# Mutating an antibody Fv against a DUF7352 protein

The target is a DUF7352 domain-containing protein from Pseudomonadota.

Target sequence: MRIWKFPLVVTDRQSVLMPAGANLLDVQMQGDECCLWALCDEKAPLSTRHLAMYGTGNPMPDNPGKYVATFQMRGGSLVFHAFESPDLTYTGH

Starting Fv, whose heavy (H:) and light (L:) chains are each numbered sequentially: VH: EVQLVESGGGLVQPGGSLRLSCAASEFNFGKSLMSWVRQAPGKGLEWVSVIWNAIYIYYADSVKGRFTISRDSSKNTLYLQMNSLRAEDTAVYYCARMDIETQKTYWGQGTLVTVSS VL: DIQMTQPPSPLFASVGDRVTITCRASQSIFHHLAWYQQKPGKAPKLLIYKALLLDSGVPSRFSGSGSETEFTLTISSLQPDDFATYYCQQAADIRQTFGQGTKVEIK

Predicted starting complex, target first:
């Protein structure tokens, strides 16, 4: 098990390829780069995780998924909240 | 900075065999998705084979059953054993590494395989 | 396998032109797309990863956009060094397939 860092795009939804069963720890800006830290099993197969980012005050869905982190940009003038989205396999999308 | 160096290319007759090597300086295979990608003369890039750790190995249909990808962690080396070679396998073969942490892919400079009578 | 489609080559352009290269995936790949530049006799060079992010040292005239199935590489003002072949590659599946490439040639 090791903690790995995954670059993110600041966008509404995205997917990240990582070892299966990884524990998502935090999302923060490191300089100008948005990063996700996760505790990973190096021997697990690769799988895709789905993240959503919401700005403070924006409408939230009824089931936003599991909270991961809150992070700030531009000296705190932009604040986002990252969630791991619910499984979308039933939609195929 | 990690560098990938391919070797083992050359001229071989149809039905012959070659073993390609990809040597890497100081990187962690445990967080790398390693691939072989080929490019026939004047053609585009074609994915050939991929390995994620010792368990998860895949091949393009065009090479399945003839090519074997492997790695030796003690030597930081990726291999491609190519058997039953055909003229259509003539290409530059690239070693590629995707670092799972950064999700960026790095390439070697390639090694030429020519399959001709 | 996920099929990646790029427009037919070549694409003719002049220095200073805004150049747009498209790539379509046969199914959603979210943002798992890379763009590469390749010149004759050289290995591919990473330009854009995760559809939107510029690799270190890549000129800011390059940009990526799109998600799901439709993606675009844009060169805002073509420079002489930018005449090359451009490939998209999906990374949503471990079997990371390529588009057929789009060659940008001088008009």
């Amino acid at each position: 098990m090791r903690i790995w860092k995954f670059p993110l795009v600041v966008t509404d939804r995205q997917s990240v390829l990582m070892p299966a069963g990884a524990n998502l720890l935090d999302v923060q800006m490191q300089g100008d780069e948005c990063c996700l830290w996760a505790l990973c099993d190096e021997k697990a197969p690769l799988s895709t995780r789905h993240l959503a980012m919401y700005g403070t005050g924006n409408p939230m869905p009824d089931n936003p998924g599991k909270y991961v982190a809150t992070f700030q940009m531009r000296g705190g003038s932009l604040v986002f909240h990252a969630f791991e989205s619910p499984d979308l396999t039933y939609t195929g999308h | 900075e990690v560098q990938l160096v391919e070797s083992g290319g050359g001229l071989v007759q149809p039905g012959g065999s070659l073993r390609l090597s990809c040597a890497a300086s100081e990187f962690n295979f445990g967080k790398s998705l390693m691939s072989w990608v080929r490019q026939a003369p004047g053609k585009g890039l074609e994915w050939v084979s991929v390995i994620w750790n010792a368990i998860y190995i895949y091949y393009a249909d065009s090479v399945k059953g003839r090519f074997t990808i492997s790695r030796d962690s003690s030597k930081n080396t990726l291999y491609l054993q190519m058997n039953s070679l055909r003229a259509e396998d003539t290409a530059v073969y690239y070693c590629a590494r995707m670092d799972i942490e950064t999700q960026k892919t790095y390439w070697g400079q390639g090694t030429l395989v020519t399959v001709s009578s | 396998d996920i099929q990646m489609t790029q427009p037919p080559s070549p694409l003719f352009a002049s220095v200073g032109d805004r150049v747009t290269i498209t790539c379509r995936a046969s199914q959603s790949i979210f943002h798992h797309l890379a763009w590469y530049q390749q010149k004759p006799g050289k290995a591919p060079k990473l330009l854009i990863y995760k559809a939107l992010l510029l690799d270190s040292g890549v000129p800011s005239r390059f940009s990526g956009s799109g998600s799901e199935t439709e993606f675009t590489l844009t060169i805002s003002s073509l420079q002489p060094d930018d005449f090359a072949t451009y490939y998209c590659q999906q990374a949503a599946d471990i079997r990371q397939t390529f588009g057929q490439g789009t060659k940008v040639e001088i008009k």

All structures and binding effects here are computed predictions that await testing at the bench.

## 1. L:L52Y/L:L53G

In the starting design, the first template, L:Leu52 and L:Leu53 of CDR-L2 both rest against target Val9. Replacing them with tyrosine and glycine is predicted to be tolerated, without gain, so the template stays. L:Tyr52 still covers Val9, while L:Gly53 loses contact and L:Lys50 gives up its hydrogen bond to the target's Pro7 backbone. This patch appears forgiving.

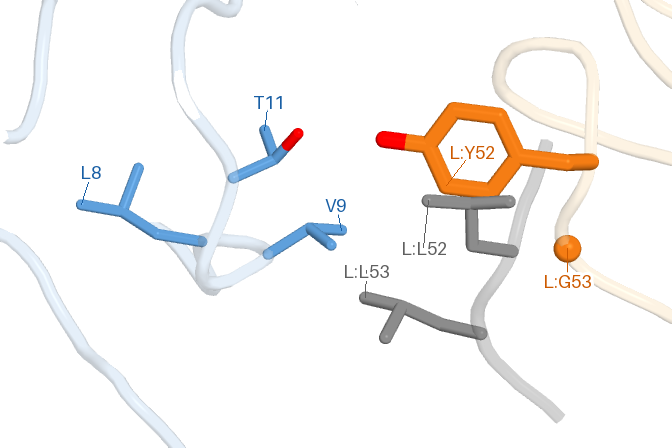
L:L52Y/L:L53G beside target Leu8, Val9 and Thr11, with old side chains gray, new ones orange and target residues blue. The close-ups each come from a single predicted structure, whose polar contacts are dashed; only those that persist from model to model count as bonds in the text.

## 2. H:Y56V

H:Tyr56 in CDR-H2 lies against Pro45 in a target loop. With valine in its place, the variant scores below the template and is dropped. No reliable binding pose emerges, so the cause is uncertain, although a β-branched side chain may fit poorly beside this loop.

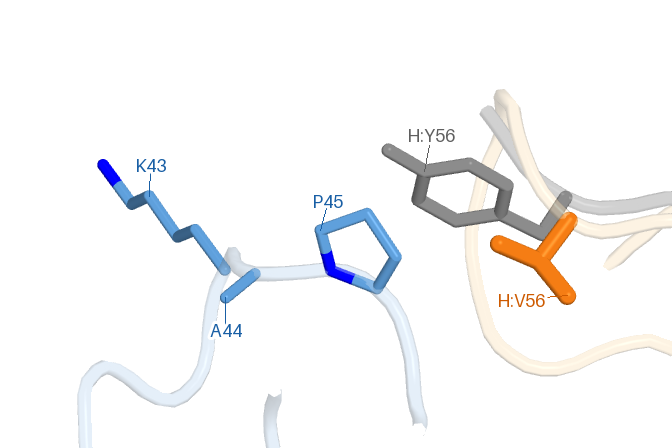
H:Y56V near target Lys43, Ala44 and Pro45.

## 3. H:K31Y/L:A91M

H:Lys31 in CDR-H1 leans on target Trp4, and L:Ala91 in CDR-L3 grazes target Leu17. Predicted binding is reduced when they become tyrosine and methionine, and neither is kept. H:Tyr31 retains Trp4 and adds packing and a hydrogen bond with target Arg2, whereas L:Met91 finds no stable partner. These contacts do not explain the decline, which could stem from either mutation.

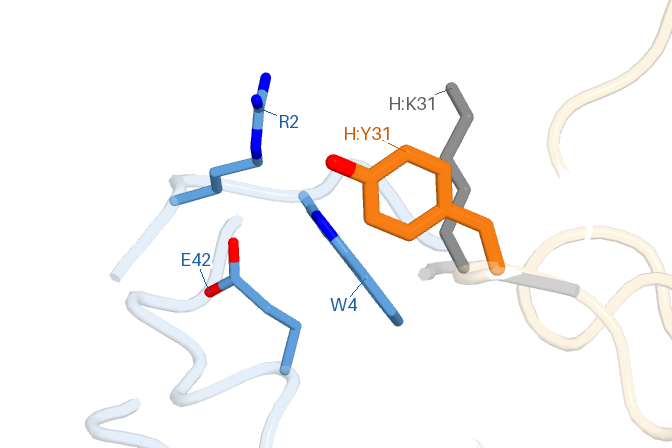
H:K31Y with target Arg2, Trp4 and Glu42.

## 4. H:I100R/L:F30L

Arginine replaces H:Ile100 of CDR-H3, which contacts target Trp4 and Leu46, and leucine replaces L:Phe30 of CDR-L1, which contacts target Ser15 and His50. The pair is predicted to be severely damaging and is discarded. The complex cannot be modelled with confidence. Forcing a charge against the nonpolar Trp4 and Leu46 is a plausible cause, though the leucine may contribute.

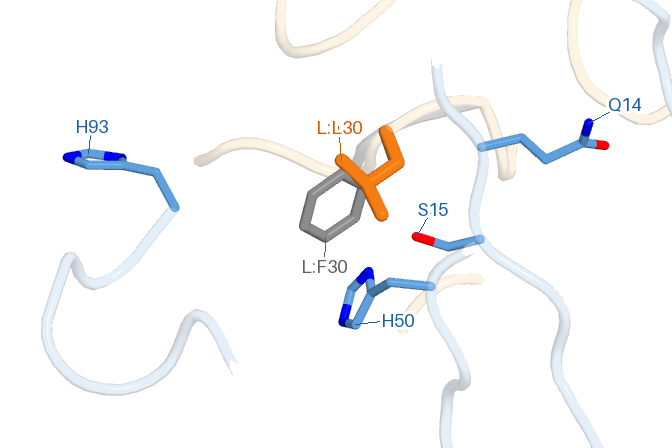
L:F30L, overlaid on the template's pose, with target Gln14, Ser15, His50 and His93.

## 5. H:Y56N/L:F30Y

This variant puts asparagine in place of H:Tyr56, next to target Pro45, and adds a hydroxyl to L:Phe30, next to target Ser15 and His50. It scores far below the template, which is retained. With no trustworthy pose, a poorly suited amide at one site cannot be distinguished from an oversized side chain at the other.

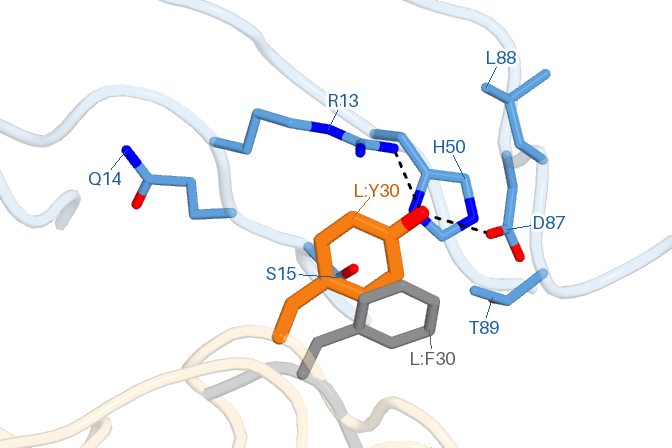
L:F30Y amid target residues including Arg13, Ser15, His50 and Leu88.

## 6. H:K31R/H:Y56S

H:Lys31, on target Trp4, becomes arginine, and H:Tyr56, on target Pro45, becomes serine. Predicted binding is essentially unchanged, and the template stands. H:Arg31 keeps the Trp4 contact, while H:Ser56 still meets Pro45 and hydrogen-bonds to the target's Leu46 backbone. Elsewhere, the heavy chain gains some packing and the light chain loses some. A ring at H:56 thus seems dispensable, perhaps when a hydrogen bond compensates.

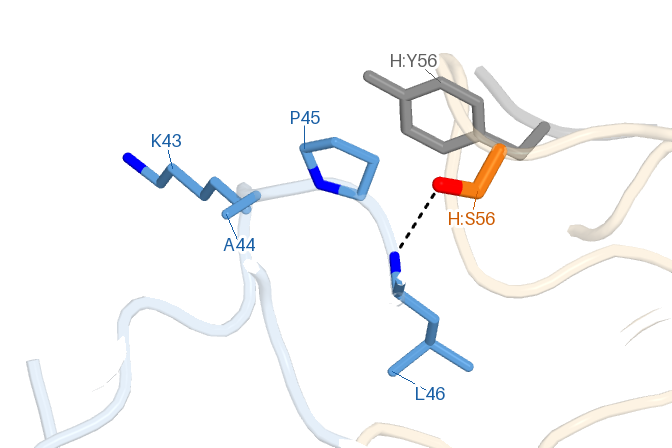
H:Y56S alongside target Lys43, Ala44, Pro45 and Leu46.

## 7. L:H32T

L:His32 in CDR-L1 sits against Ser15 and Val16 of a target strand and hydrogen-bonds to the Ser15 backbone. Threonine here greatly improves predicted binding, and the variant becomes the template.

L:Thr32 itself keeps only the packing with Ser15. The gains are nearby: L:Phe30 reaches target Arg13, L:His31 meets target Val9, and framework residue L:Tyr49 meets target Pro7. The smaller side chain probably lets the light chain settle more closely, which suggests that even a residue with good contacts can obstruct its neighbours.

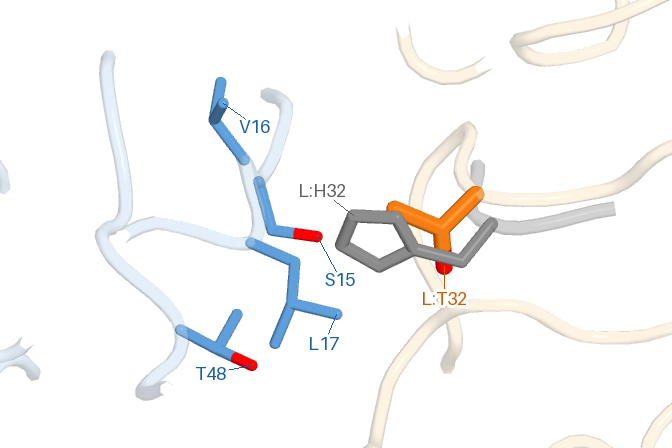
L:H32T facing target Ser15, Val16, Leu17 and Thr48.

## 8. L:D93E

L:Asp93 in CDR-L3 only brushes target Leu17. Lengthening it to glutamate is predicted to be advantageous, and the mutation is carried forward. L:Glu93 has the same charge and the same marginal contact, so the modelled interface offers no clear explanation.

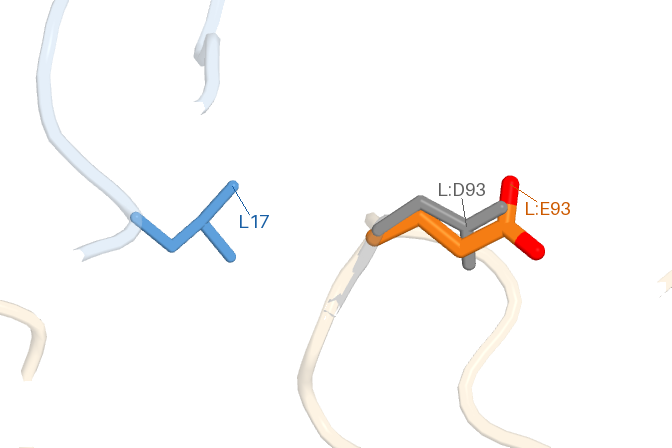
L:D93E next to target Leu17.

## 9. H:G30N/H:W52Y

Asparagine replaces H:Gly30 of CDR-H1, at the fringe of target Trp4 and Glu42. Tyrosine replaces H:Trp52 of CDR-H2, which lies against target Trp4, Pro45 and Leu46 and hydrogen-bonds to the Ala44 backbone. Predicted binding is sharply reduced, and both mutations are left behind.

H:Asn30 remains peripheral. H:Tyr52 bonds to the Glu42 backbone instead and packs only with Leu46, which H:Leu33 no longer reaches. Loss of the broad indole is the likelier cause, although replacing glycine could also strain CDR-H1.

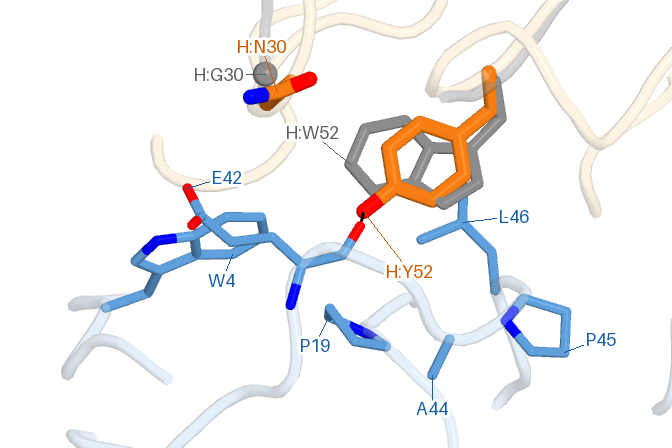
H:G30N/H:W52Y with target residues including Trp4, Glu42, Ala44, Pro45 and Leu46.

## 10. H:I100V/L:F30T

H:Ile100, on target Trp4 and Leu46, is trimmed to valine, while L:Phe30, spread over target Arg13, Gln14, Ser15 and His50, becomes threonine. The variant scores above the template and replaces it.

H:Val100 preserves both nonpolar contacts. L:Thr30 touches target Gln14 and Leu88 and hydrogen-bonds to both the backbone and side chain of Ser15. Framework residue L:Glu68 gains a salt bridge with Arg13, and H:Trp52 exchanges Trp4 for target Glu42. A small hydroxyl-bearing residue plausibly suits this polar strand better than a phenyl ring, but the two mutations' effects are not separated.

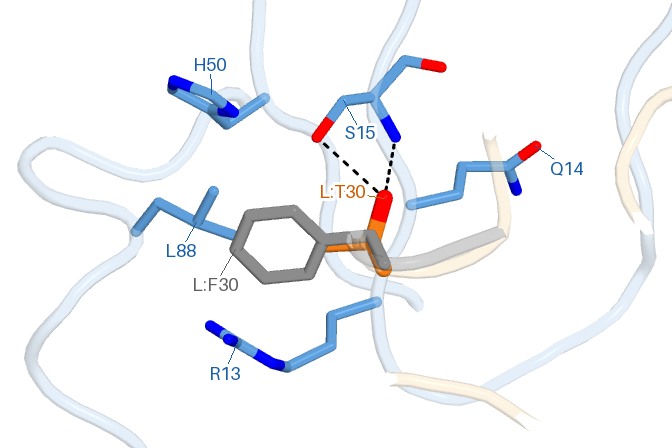
L:F30T with target Arg13, Gln14, Ser15, His50 and Leu88.

## 11. L:T30V

L:Thr30 hydrogen-bonds to target Ser15 and touches Gln14 and Leu88; valine has nearly the same shape, with a methyl for the hydroxyl. The exchange is predicted to be harmful, so threonine stays. L:Val30 lies along target Arg13, Gln14 and Ser15 without hydrogen bonding, and L:Lys50 takes over from L:His31 at target Val9. This close comparison suggests that the hydroxyl matters.

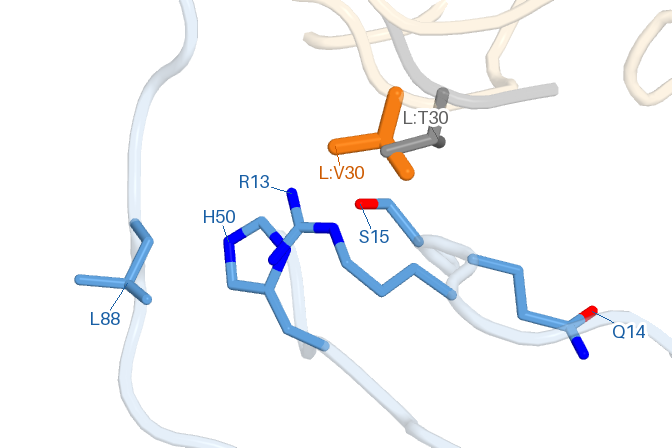
L:T30V beside target Arg13, Gln14, Ser15, His50 and Leu88.

## 12. H:K31F/L:T30N

Here H:Lys31, on target Trp4, becomes phenylalanine, and L:Thr30, bonded to target Ser15, becomes asparagine. The result scores far below the template and is set aside. H:Phe31 contacts target Arg2 and Trp4. L:Asn30 bonds to the Ser15 side chain but not its backbone, and the salt bridge from L:Glu68 to target Arg13 disappears. The amide may have unsuitable geometry for this network, though an aromatic residue at H:31 also accompanies the decline in variant 3.

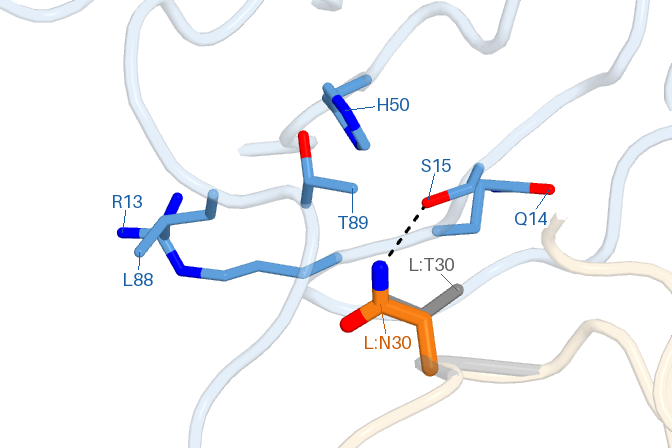
L:T30N near target Arg13, Gln14, Ser15, His50, Leu88 and Thr89.

## 13. H:T102R/L:A92Y

H:Thr102 in CDR-H3 skims target Pro7, and L:Ala92 in CDR-L3 hydrogen-bonds through its own backbone to target Thr48. With arginine and tyrosine, respectively, predicted binding is improved, and both enter the template. H:Arg102 remains at the edge of Pro7. L:Tyr92 keeps the backbone bond and lies across target Ser15, Thr48 and His50, while H:Gln103 gains contact with target Phe6. The extra packing may help, but neither mutation can be credited alone.

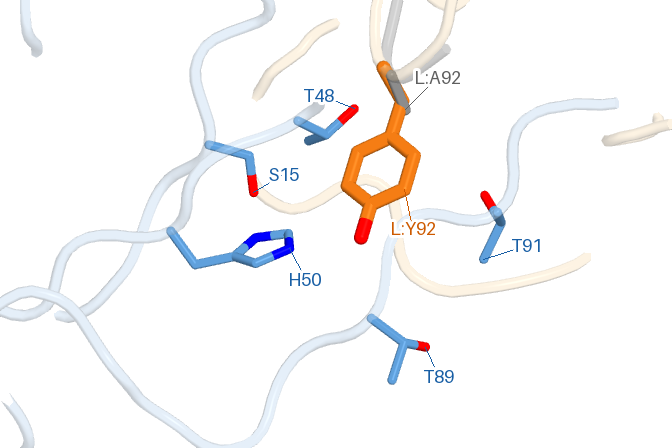
L:A92Y with target Ser15, Thr48, His50, Thr89 and Thr91.

## 14. L:R95E

L:Arg95 in CDR-L3 has no lasting contact with the target. Reversing its charge with glutamate is predicted to be harmless but no improvement, and the template is kept. L:Glu95 is equally unengaged, although L:Thr30 regains a contact with target Leu88. Charge at this position seems to matter little.

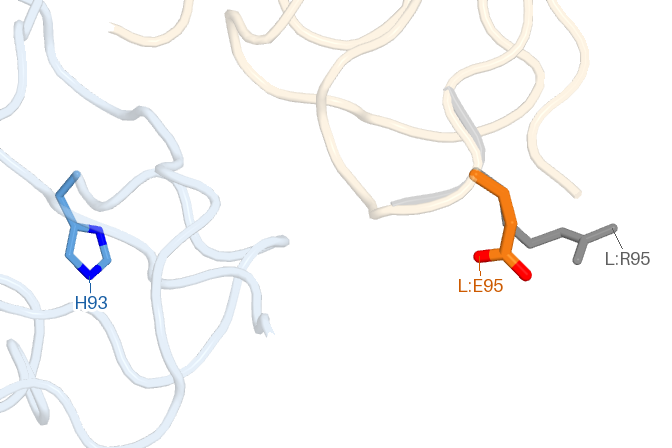
L:R95E with target His93.

## 15. L:A91I/L:R95L

Isoleucine replaces L:Ala91, in slight contact with target Leu17, and leucine replaces the unengaged L:Arg95. The variant scores about level with the template and is not adopted. Neither side chain finds a new partner, which may be why the added nonpolar bulk achieves little. Elsewhere, L:Ile94 reaches target Leu46 as H:Gln103 leaves target Phe6.

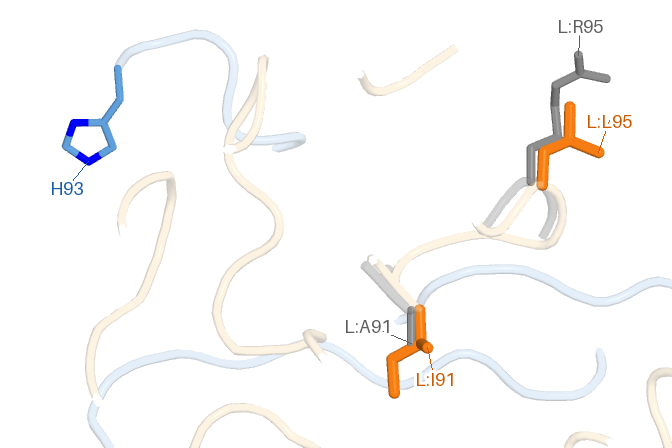
L:A91I/L:R95L with target His93.

## 16. H:E101R/L:R95P

H:Glu101 in CDR-H3 rests on target Trp4 and Lys5 and hydrogen-bonds to the Lys5 backbone. Changing it to arginine, together with proline for the noncontacting L:Arg95, is predicted to be damaging, and the template remains.

H:Arg101 keeps only Trp4, and L:Pro95 stays out of contact. H:Asn53 loses its bond to the target's Glu42 backbone, while H:Lys31 gains a salt bridge to that residue, among other shifts. Arginine cannot replace a carboxylate as a hydrogen-bond acceptor and may be repelled by Lys5, though proline could also distort CDR-L3.

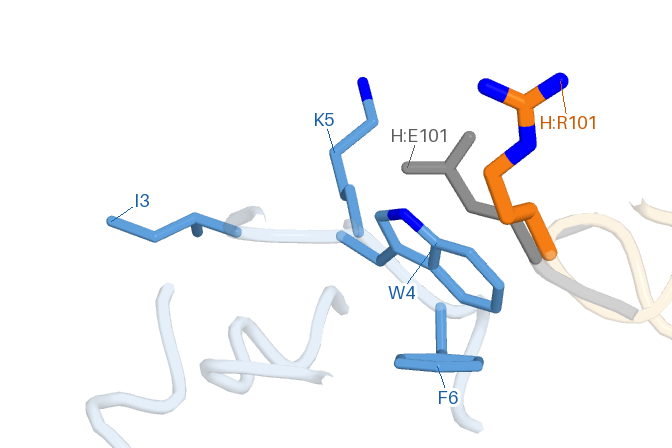
H:E101R along target Ile3, Trp4, Lys5 and Phe6.

## 17. L:Y92N

L:Tyr92 covers target Ser15, Thr48 and His50 and bonds through its backbone to Thr48. Asparagine leaves predicted binding about unchanged, and tyrosine is retained. L:Asn92 preserves only the backbone bond, so the ring's packing appears dispensable. The gain in variant 13 may therefore come from H:Arg102, or from something tyrosine and asparagine both provide over alanine.

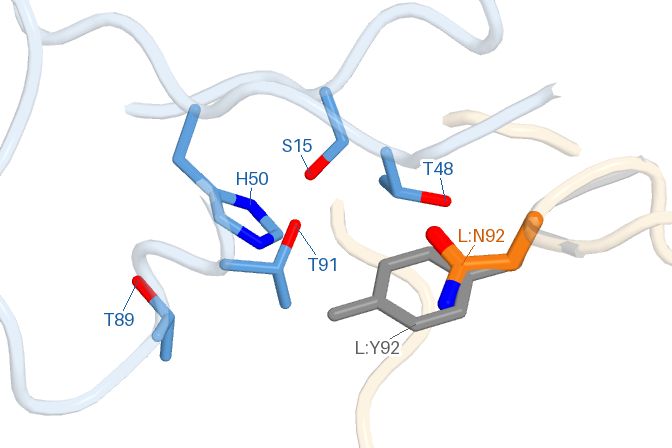
L:Y92N beside target Ser15, Thr48, His50, Thr89 and Thr91.

## The final design and what the target favors

The best design overall is variant 13, which carries H:I100V/H:T102R/L:F30T/L:H32T/L:A92Y/L:D93E. It scores far above the starting Fv, and its interface is predicted with confidence.

Final Fv: VH: EVQLVESGGGLVQPGGSLRLSCAASEFNFGKSLMSWVRQAPGKGLEWVSVIWNAIYIYYADSVKGRFTISRDSSKNTLYLQMNSLRAEDTAVYYCARMDVERQKTYWGQGTLVTVSS VL: DIQMTQPPSPLFASVGDRVTITCRASQSITHTLAWYQQKPGKAPKLLIYKALLLDSGVPSRFSGSGSETEFTLTISSLQPDDFATYYCQQAYEIRQTFGQGTKVEIK

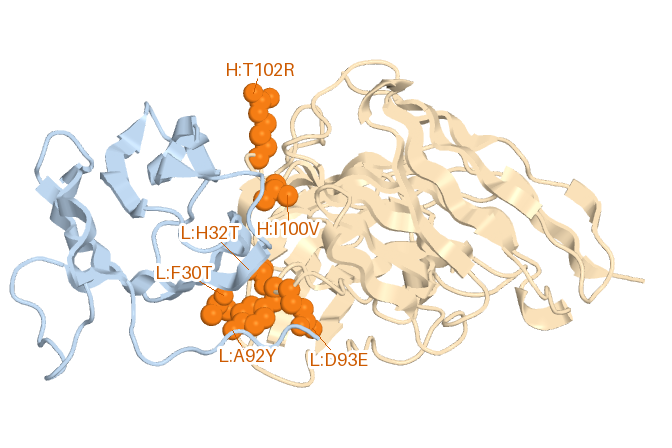
The final complex, with the target pale blue, the binder pale orange and side chains that differ from the start as orange spheres.

Along the target strand from Arg13 to Leu17, the predictions favor compact polar side chains. Threonine at L:32 gives the clearest gain, apparently by making room, and threonine at L:30 supplies a hydroxyl for target Ser15. L:His31, L:Lys50 and H:Gln103 hydrogen-bond to this strand's backbone, while L:Glu68 pairs with Arg13. Glutamate is preferred to aspartate at L:93, for unclear reasons.

Around target Trp4 and the Glu42 to Leu46 segment, the favored arrangement is tryptophan at H:52, a modest aliphatic residue at H:100, and glutamate at H:101 to meet the target's Lys5 backbone. The evidence here comes from paired mutations and is less direct. There is more latitude at L:52, L:53, L:92 and L:95, and H:56 accepts serine, at least alongside H:Arg31.

The predictions argue against histidine at L:32 and valine at L:30 or H:56. With less certainty, they also disfavor tyrosine at H:52, asparagine at H:56, aromatics at H:31, arginine at H:100 or H:101, and residues larger than threonine at L:30. Overall, they favor a close fit and well-placed hydrogen bonds over added bulk.